User: The target is the enamine deaminase RidA: MKESITKISKVDGVPIPRASYSVYSRVGNHLFLAGQVAMNPDTGEIPKSFADQCRLVLDNIKITLESAGTSMENILKTTVFLKDRAYHSELDEIYKGYFQNGFPARSTIVAKLMHEDFLVEIEAIVWVPD

The starting minibinder is: SQFEGLSPEQYRVLIEIYKRAIRILRRATRAVSSAADAVYALAKAIGGEEGEKLKALAEILQKIAMRLGVMVFRETVNQQELERLLQ

A model of the two together, with the target as the first chain:
Amino acid sequence: MKESITKISKVDGVPIPRASYSVYSRVGNHLFLAGQVAMNPDTGEIPKSFADQCRLVLDNIKITLESAGTSMENILKTTVFLKDRAYHSELDEIYKGYFQNGFPARSTIVAKLMHEDFLVEIEAIVWVPD
Amino acid sequence: SQFEGLSPEQYRVLIEIYKRAIRILRRATRAVSSAADAVYALAKAIGGEEGEKLKALAEILQKIAMRLGVMVFRETVNQQELERLLQ
């Protein structure tokens, strides 16, 4: 069976990529989501607090997955990039509210993000049901 | 492609039609998904047999939201192809 690769360059209601990448790529039942950052899709603004950034990142993921015919519940794995380890407990408090039936696999790492104002970035590998 | 052989202006008109349709479908998807989330939260608060019935309703609503999202996905692919052909 020959699988084709679909690359989606923009999703309505989610920030448009500002560099050479797709919002996600998909082959068969697997979707590979680009790292989502805390940019307001309507204004381009970056919230100052970690909590607001974290919720915006997770909301952008949710909107993207819904627009792809899947959901947060179908995430297989997240990778979380934090600017500072001090954010870990606040991340976990907010993050757990986005999942209803258990949690995906997760890697969490401290990293220097591509914009000094970004405190969190999350990418995901996602199942897309038939 | 199902869209080949159009003038540049025809491509631009179709792109705008698809953008509007996608926006409407996405809003419907988000609305049904939000309803599913609310029913699930209620199911957890009530618990017991009635909570399980409400959880089943939330799952039905989520399936509807996912099917609407498939429509969003397909039209997004079409819009993207139209934009490629306009270039």

Expert: Every structure and outcome here reflects a computed view of the interface, not a laboratory measurement.

User: Binder R26, on helix 1, forms a salt bridge and a backbone hydrogen bond with target D12, while V72, on helix 2, rests against target S67. I'm curious whether R26→E with V72→S holds the target more firmly than the starting design does.

Expert: No, far less firmly in the prediction, so the start remains the baseline. No reliable pose emerges. Glutamate may repel target D12 and serine may sacrifice packing, but their effects can't be separated.

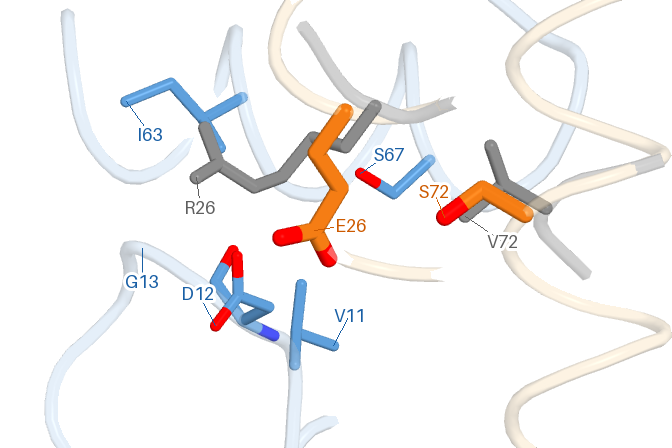
R26→E and V72→S are overlaid on the earlier pose, with old side chains gray, new ones orange and target residues, including D12 and S67, blue. In every panel, a dashed line is a polar contact in that particular model; the discussion ignores those that don't recur across predictions.

User: On helix 2, binder Q62 grazes target S71, and E83 has no lasting contact. Is Q62→F with E83→D predicted to strengthen or weaken binding?

Expert: To weaken it greatly, so the baseline stays. The binder's placement becomes uncertain, which these sparse contacts don't explain.

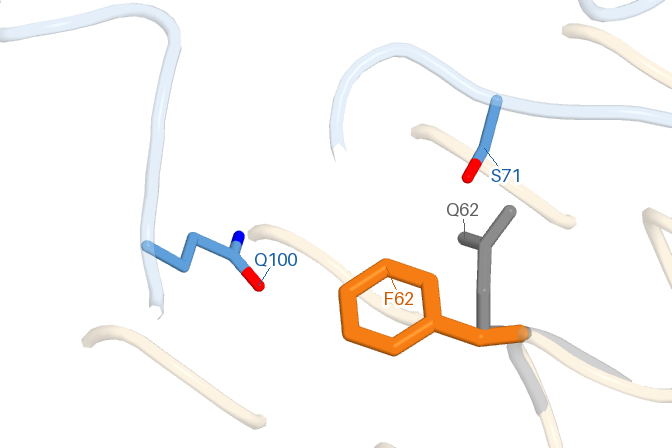
Q62→F is overlaid on the earlier pose near target S71 and Q100.

User: Returning to the contacts with target D12 and S67, what does R26→N with V72→A do to binding?

Expert: It sharply weakens predicted binding, and neither change is kept. There is again no dependable pose. Both rounds at these positions shrink binder V72, so lost packing is one possible cause.

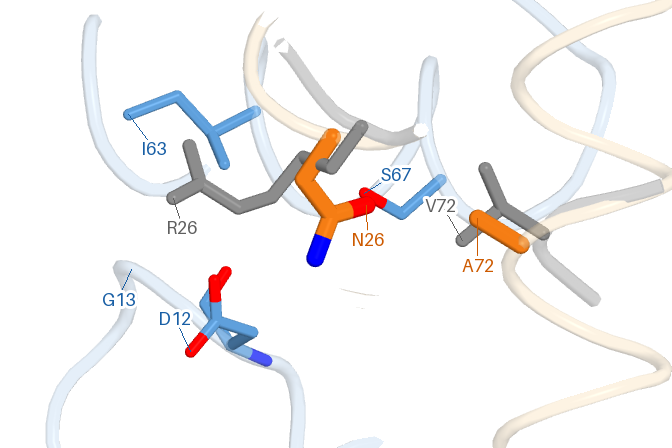
R26→N and V72→A are overlaid on the earlier pose near target D12 and S67.

User: Binder V70, on helix 2, only brushes target G69. Relative to the baseline, is V70→K a tighter or a looser binder?

Expert: Far tighter, as modelled, and it becomes the baseline. Lysine hydrogen-bonds to the backbone of target G69 and P129, probably because its long, amine-tipped chain reaches carbonyls that valine cannot engage. Binder R23 also gains a salt bridge to target D12, and binder M66 settles against target G69.

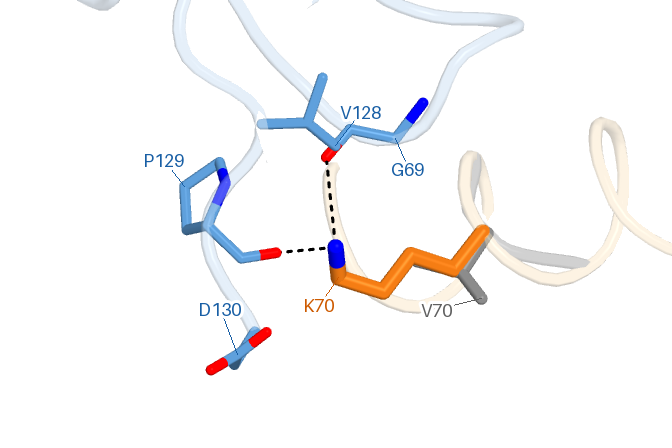
V70→K is shown with target G69, V128, P129 and D130.

User: On helix 1, binder R30 now pairs with target E66 near the like-charged K62, and binder Y40 lies against target Q100. Does R30→D with Y40→Q leave the target more firmly bound?

Expert: No, predicted binding is about as firm, and the baseline stands. Binder D30 faces the like charge of target E66, while Q40 still meets target Q100. New contacts may compensate: binder K44 bonds to the target's Q100 backbone, and binder M66 reaches target P129.

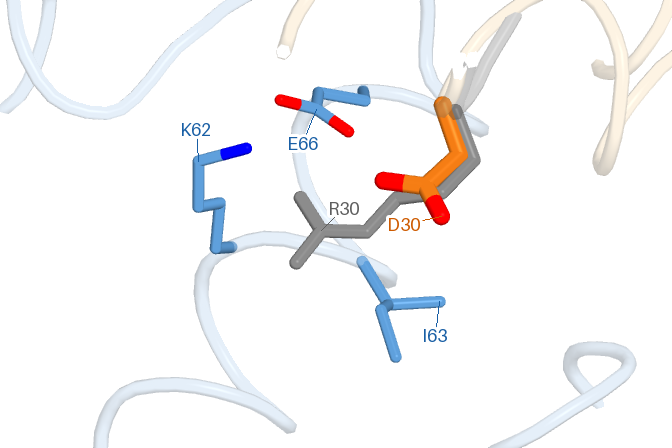
R30→D is shown with target K62, I63 and E66.

User: Binder R23 and R30, on helix 1, form salt bridges with target D12 and E66 respectively. Should R23→E with R30→P strengthen or weaken binding?

Expert: It is predicted to weaken it severely, so both are dropped. Binder E23 makes no stable contact, and P30 hardly reaches target E66. Losing both bridges probably hurts, and proline may also distort the helix.

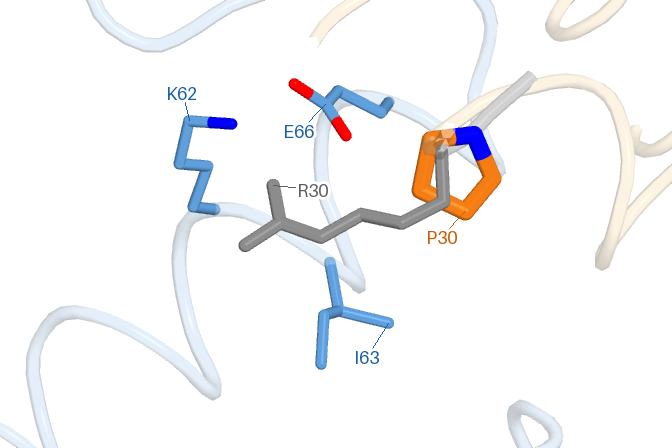
R30→P is shown with target K62, I63 and E66.

User: Binder S34, on helix 1, has no consistent target contact. What does S34→R do?

Expert: Nothing notable; computed binding holds steady, as does the baseline. Binder R30 gains packing against target I63, but the new arginine finds no partner, which likely explains the flat result.

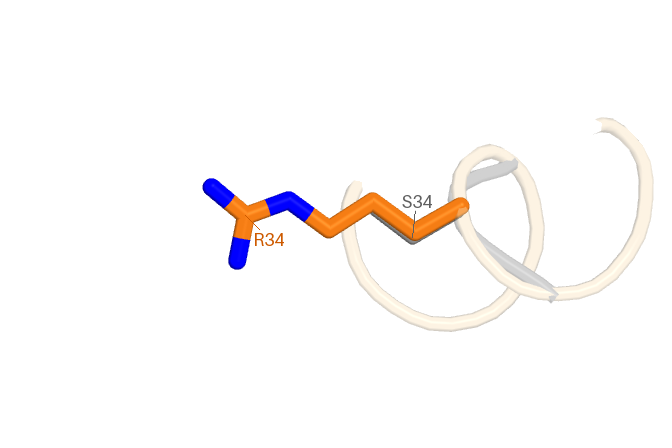
S34→R is shown with no target residue close enough to draw.

User: On helix 2, binder M66 covers target G69 and T70, and binder K70 bonds to the target backbone at G69 and P129. Is M66→Q with K70→Q tighter or looser?

Expert: Neither; predicted affinity roughly matches the baseline, which stays. Binder Q66 leans on target P129, while Q70 only skims target G69, P129 and D130. The new packing may offset the lost hydrogen bonds.

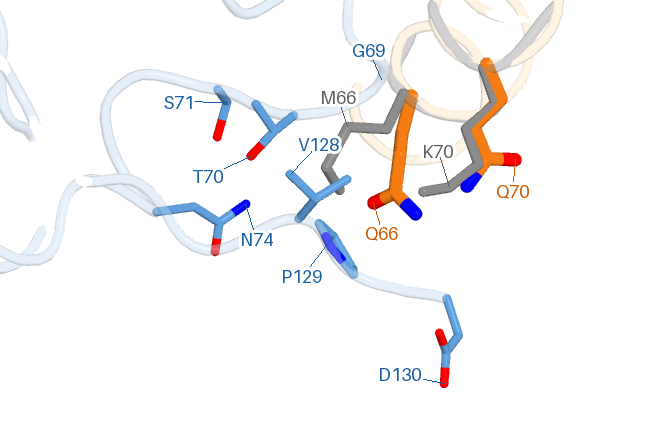
M66→Q and K70→Q are shown with target G69, T70, P129 and D130.

User: Binder S34 still lacks a partner, and Q62 lightly touches target S71. I'd like to know whether S34→R with Q62→R grips the target more firmly.

Expert: Yes, more firmly by prediction, and both enter the baseline. Binder R34 stays unengaged, R62 grazes target S71 and Q100, and binder R30 gains contact with target I63. Since S34→R alone is neutral, Q62→R or the combination seems responsible, though the contacts don't show why.

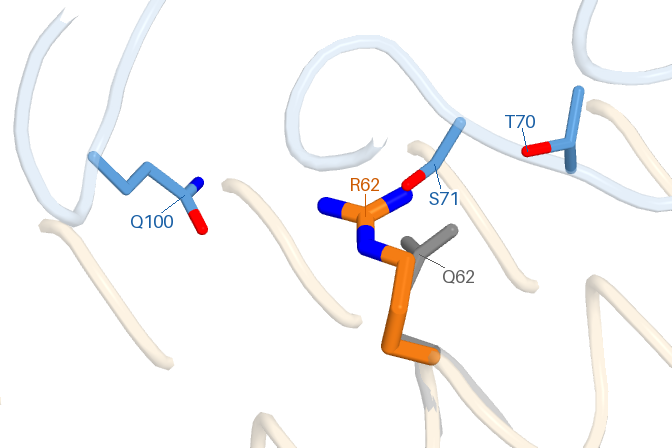
Q62→R is shown with target T70, S71 and Q100.

User: Binder S33, on helix 1, hydrogen-bonds to target E66, and binder M66 lies across target G69, T70 and P129. Is S33→F with M66→W expected to strengthen or weaken binding?

Expert: Expected to weaken it, so neither is kept. Binder F33 contacts target E66 and S71, binder W66 adds target E73 and S71, and binder R62 pairs with target E73. However, hydrogen bonds to target E66, Q100 and G69 disappear, suggesting that the bulky rings disturb the polar fit.

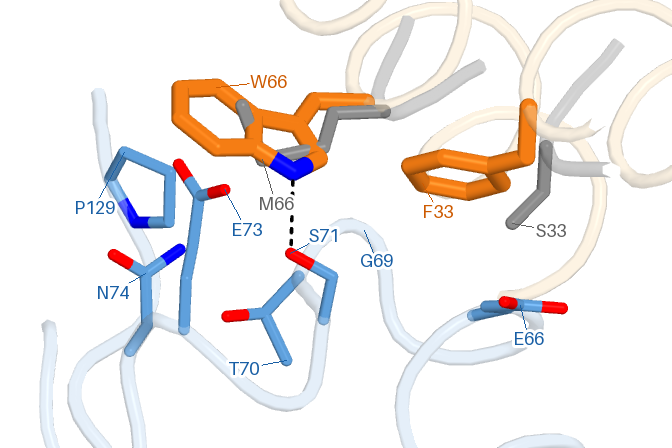
S33→F and M66→W are shown with target E66, G69, S71, E73 and P129.

User: Binder K70 bonds to target G69 and P129. Further along helix 2, Q80 hydrogen-bonds to target K7 and S9 and rests on I8. What does K70→Y with Q80→M do?

Expert: It greatly weakens modelled binding, and the baseline stays. No trustworthy pose remains. Methionine cannot reproduce glutamine's hydrogen bonds, and tyrosine may fit poorly in lysine's place; either could be responsible.

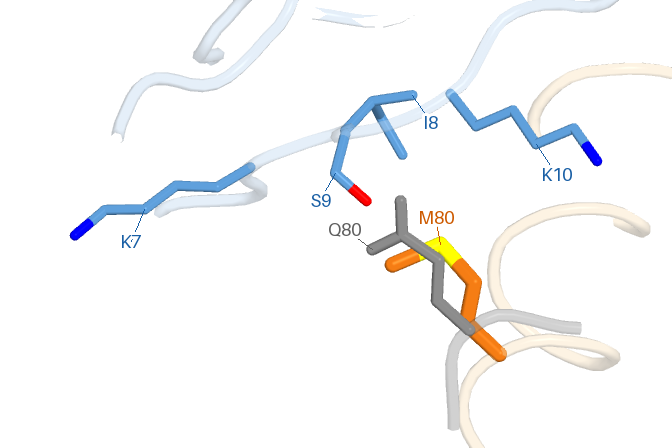
Q80→M is shown with target K7, I8, S9 and K10.

User: Binder D37, on helix 1, forms a salt bridge with target K62 and a hydrogen bond with Q100, while binder V72 meets target S67. Is D37→R with V72→A tighter or looser than the baseline?

Expert: Much looser in the prediction, so it is set aside. The pose is unresolved. Arginine may repel target K62, although trimming binder V72 could also contribute.

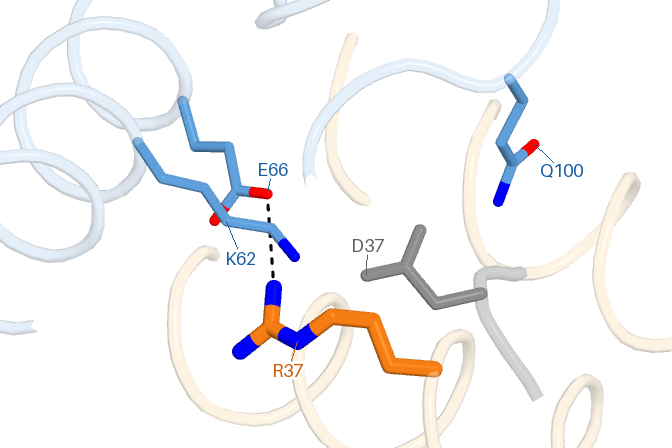
D37→R is shown with target K62, E66 and Q100.

User: On helix 1, binder K19 has no steady partner, and R26 forms a salt bridge with target D12. I'm curious whether K19→D with R26→S binds more firmly.

Expert: Yes, it is predicted to, and this becomes the baseline. Binder D19 brushes target K10, plausibly a better charge match. Binder S26 still touches target D12, while binder R30 leaves its bridge with target E66 to form a salt bridge and backbone hydrogen bond with D12. The smaller serine may make room for that switch, but neither change is tested alone.

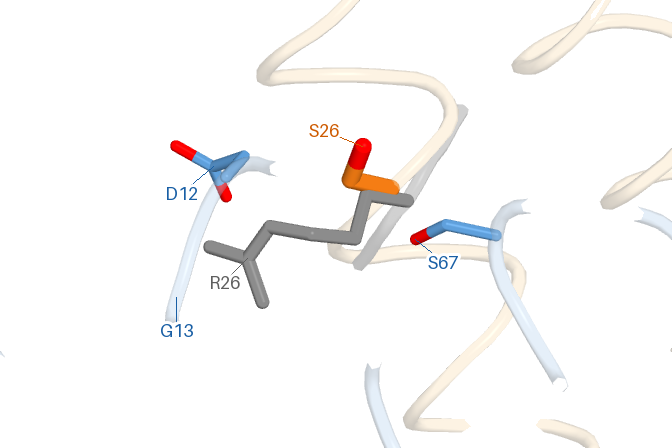
R26→S is shown with target D12, G13 and S67.

User: Binder Y40 rests against target Q100, and binder Q79, on helix 2, skims target K10. Is Y40→Q with Q79→E predicted to strengthen or weaken binding?

Expert: Neither; predicted binding stays about the same, and so the baseline is retained. Binder Q40 and E79 touch those same partners only faintly, and binder S33 loses its hydrogen bond to target E66. The aromatic ring again appears dispensable.

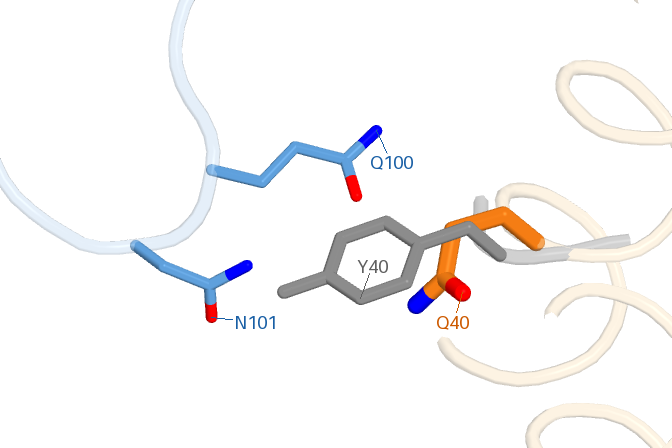
Y40→Q is shown with target Q100 and N101.

User: Binder S33 sits against target E66 and hydrogen-bonds to it. What does S33→D do?

Expert: It weakens computed binding and isn't kept. Aspartate still touches target E66, but like charges replace the hydrogen bond. Repulsion probably outweighs a new bond from binder R62 to target Q100.

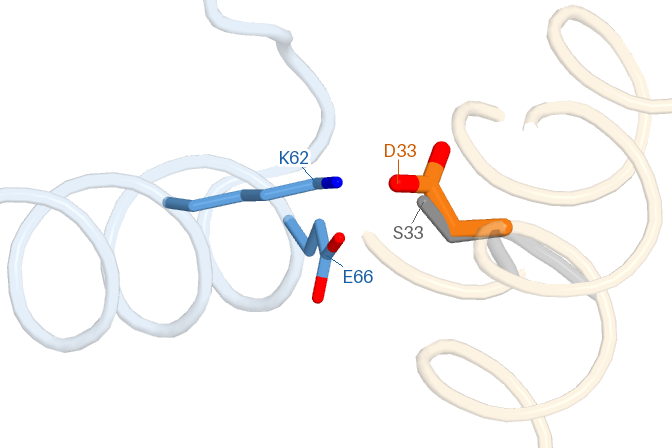
S33→D is shown with target K62 and E66.

User: With binder S33 bonded to target E66, and binder K70 to target G69 and P129, is S33→K with K70→Q tighter or looser?

Expert: Looser, as modelled, so the baseline holds. Binder K33 forms a salt bridge with target E66 but approaches the positive target K62. Binder Q70 lacks lysine's backbone bonds, and M66 slips off target G69 and T70. Either site could account for the decline.

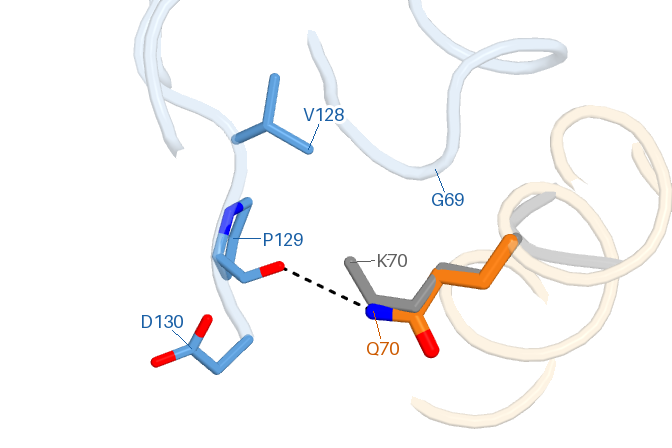
K70→Q is shown with target G69, V128, P129 and D130.

User: Starting from binder S33 on target E66 and binder V72 on target S67, does S33→T with V72→A hold the target more firmly?

Expert: No, less firmly by prediction, and neither is carried forward. Binder T33 touches target E66 without the hydrogen bond, binder A72 scarcely reaches target S67, and binder M66 loses target G69 and T70. Together these modest changes seem to loosen the fit of both helices.

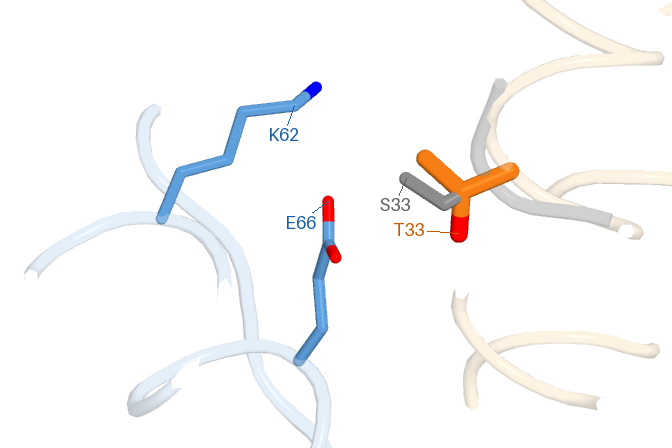
S33→T is shown with target K62 and E66.

User: Which design comes out best overall?

Expert: The one carrying K19→D, R26→S, S34→R, Q62→R and V70→K, predicted to bind far better than the start, with a confidently modelled interface: SQFEGLSPEQYRVLIEIYDRAIRILSRATRAVSRAADAVYALAKAIGGEEGEKLKALAEILRKIAMRLGKMVFRETVNQQELERLLQ

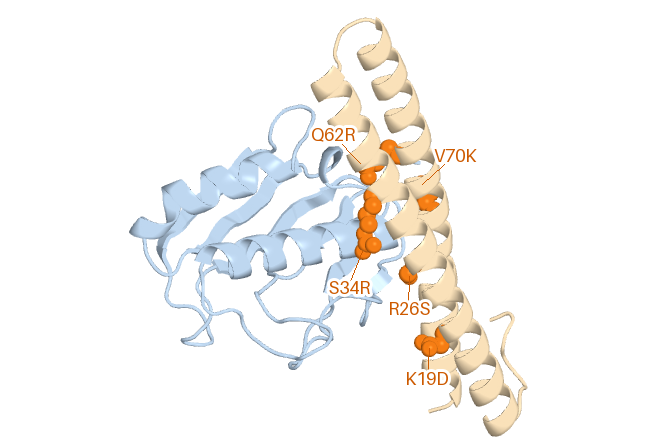
The final complex shows the target in pale blue, the binder in pale orange and side chains that differ from the start as orange spheres.

User: What does this target want from a binder?

Expert: On helix 1, the predictions favor matched polar side chains: arginine at 30 for target D12, a small hydrogen-bonding serine at 33 for target E66, and aspartate at 37 for target K62. Serine at binder 26 does well alongside aspartate at 19, and position 40 appears tolerant of glutamine.

On helix 2, the clearest predicted gain is lysine at 70, reaching the target backbone at G69 and P129, and arginine at 62 probably helps. Binder M66 and V72 supply nonpolar packing, while the Q80 amide bonds to target K7 and S9. Binder F73 nestles among target T6, I8, Y24, R26 and A68, and binder T76 meets target I8, though neither is varied.

The predictions argue against aspartate at binder 33. Less certainly, because these changes come in pairs, they disfavor shrinking V72, reversing the charge at 23 or 37, glutamate at 26, proline at 30, losing the amide at 80, and aromatic rings at 33, 62, 66 or 70.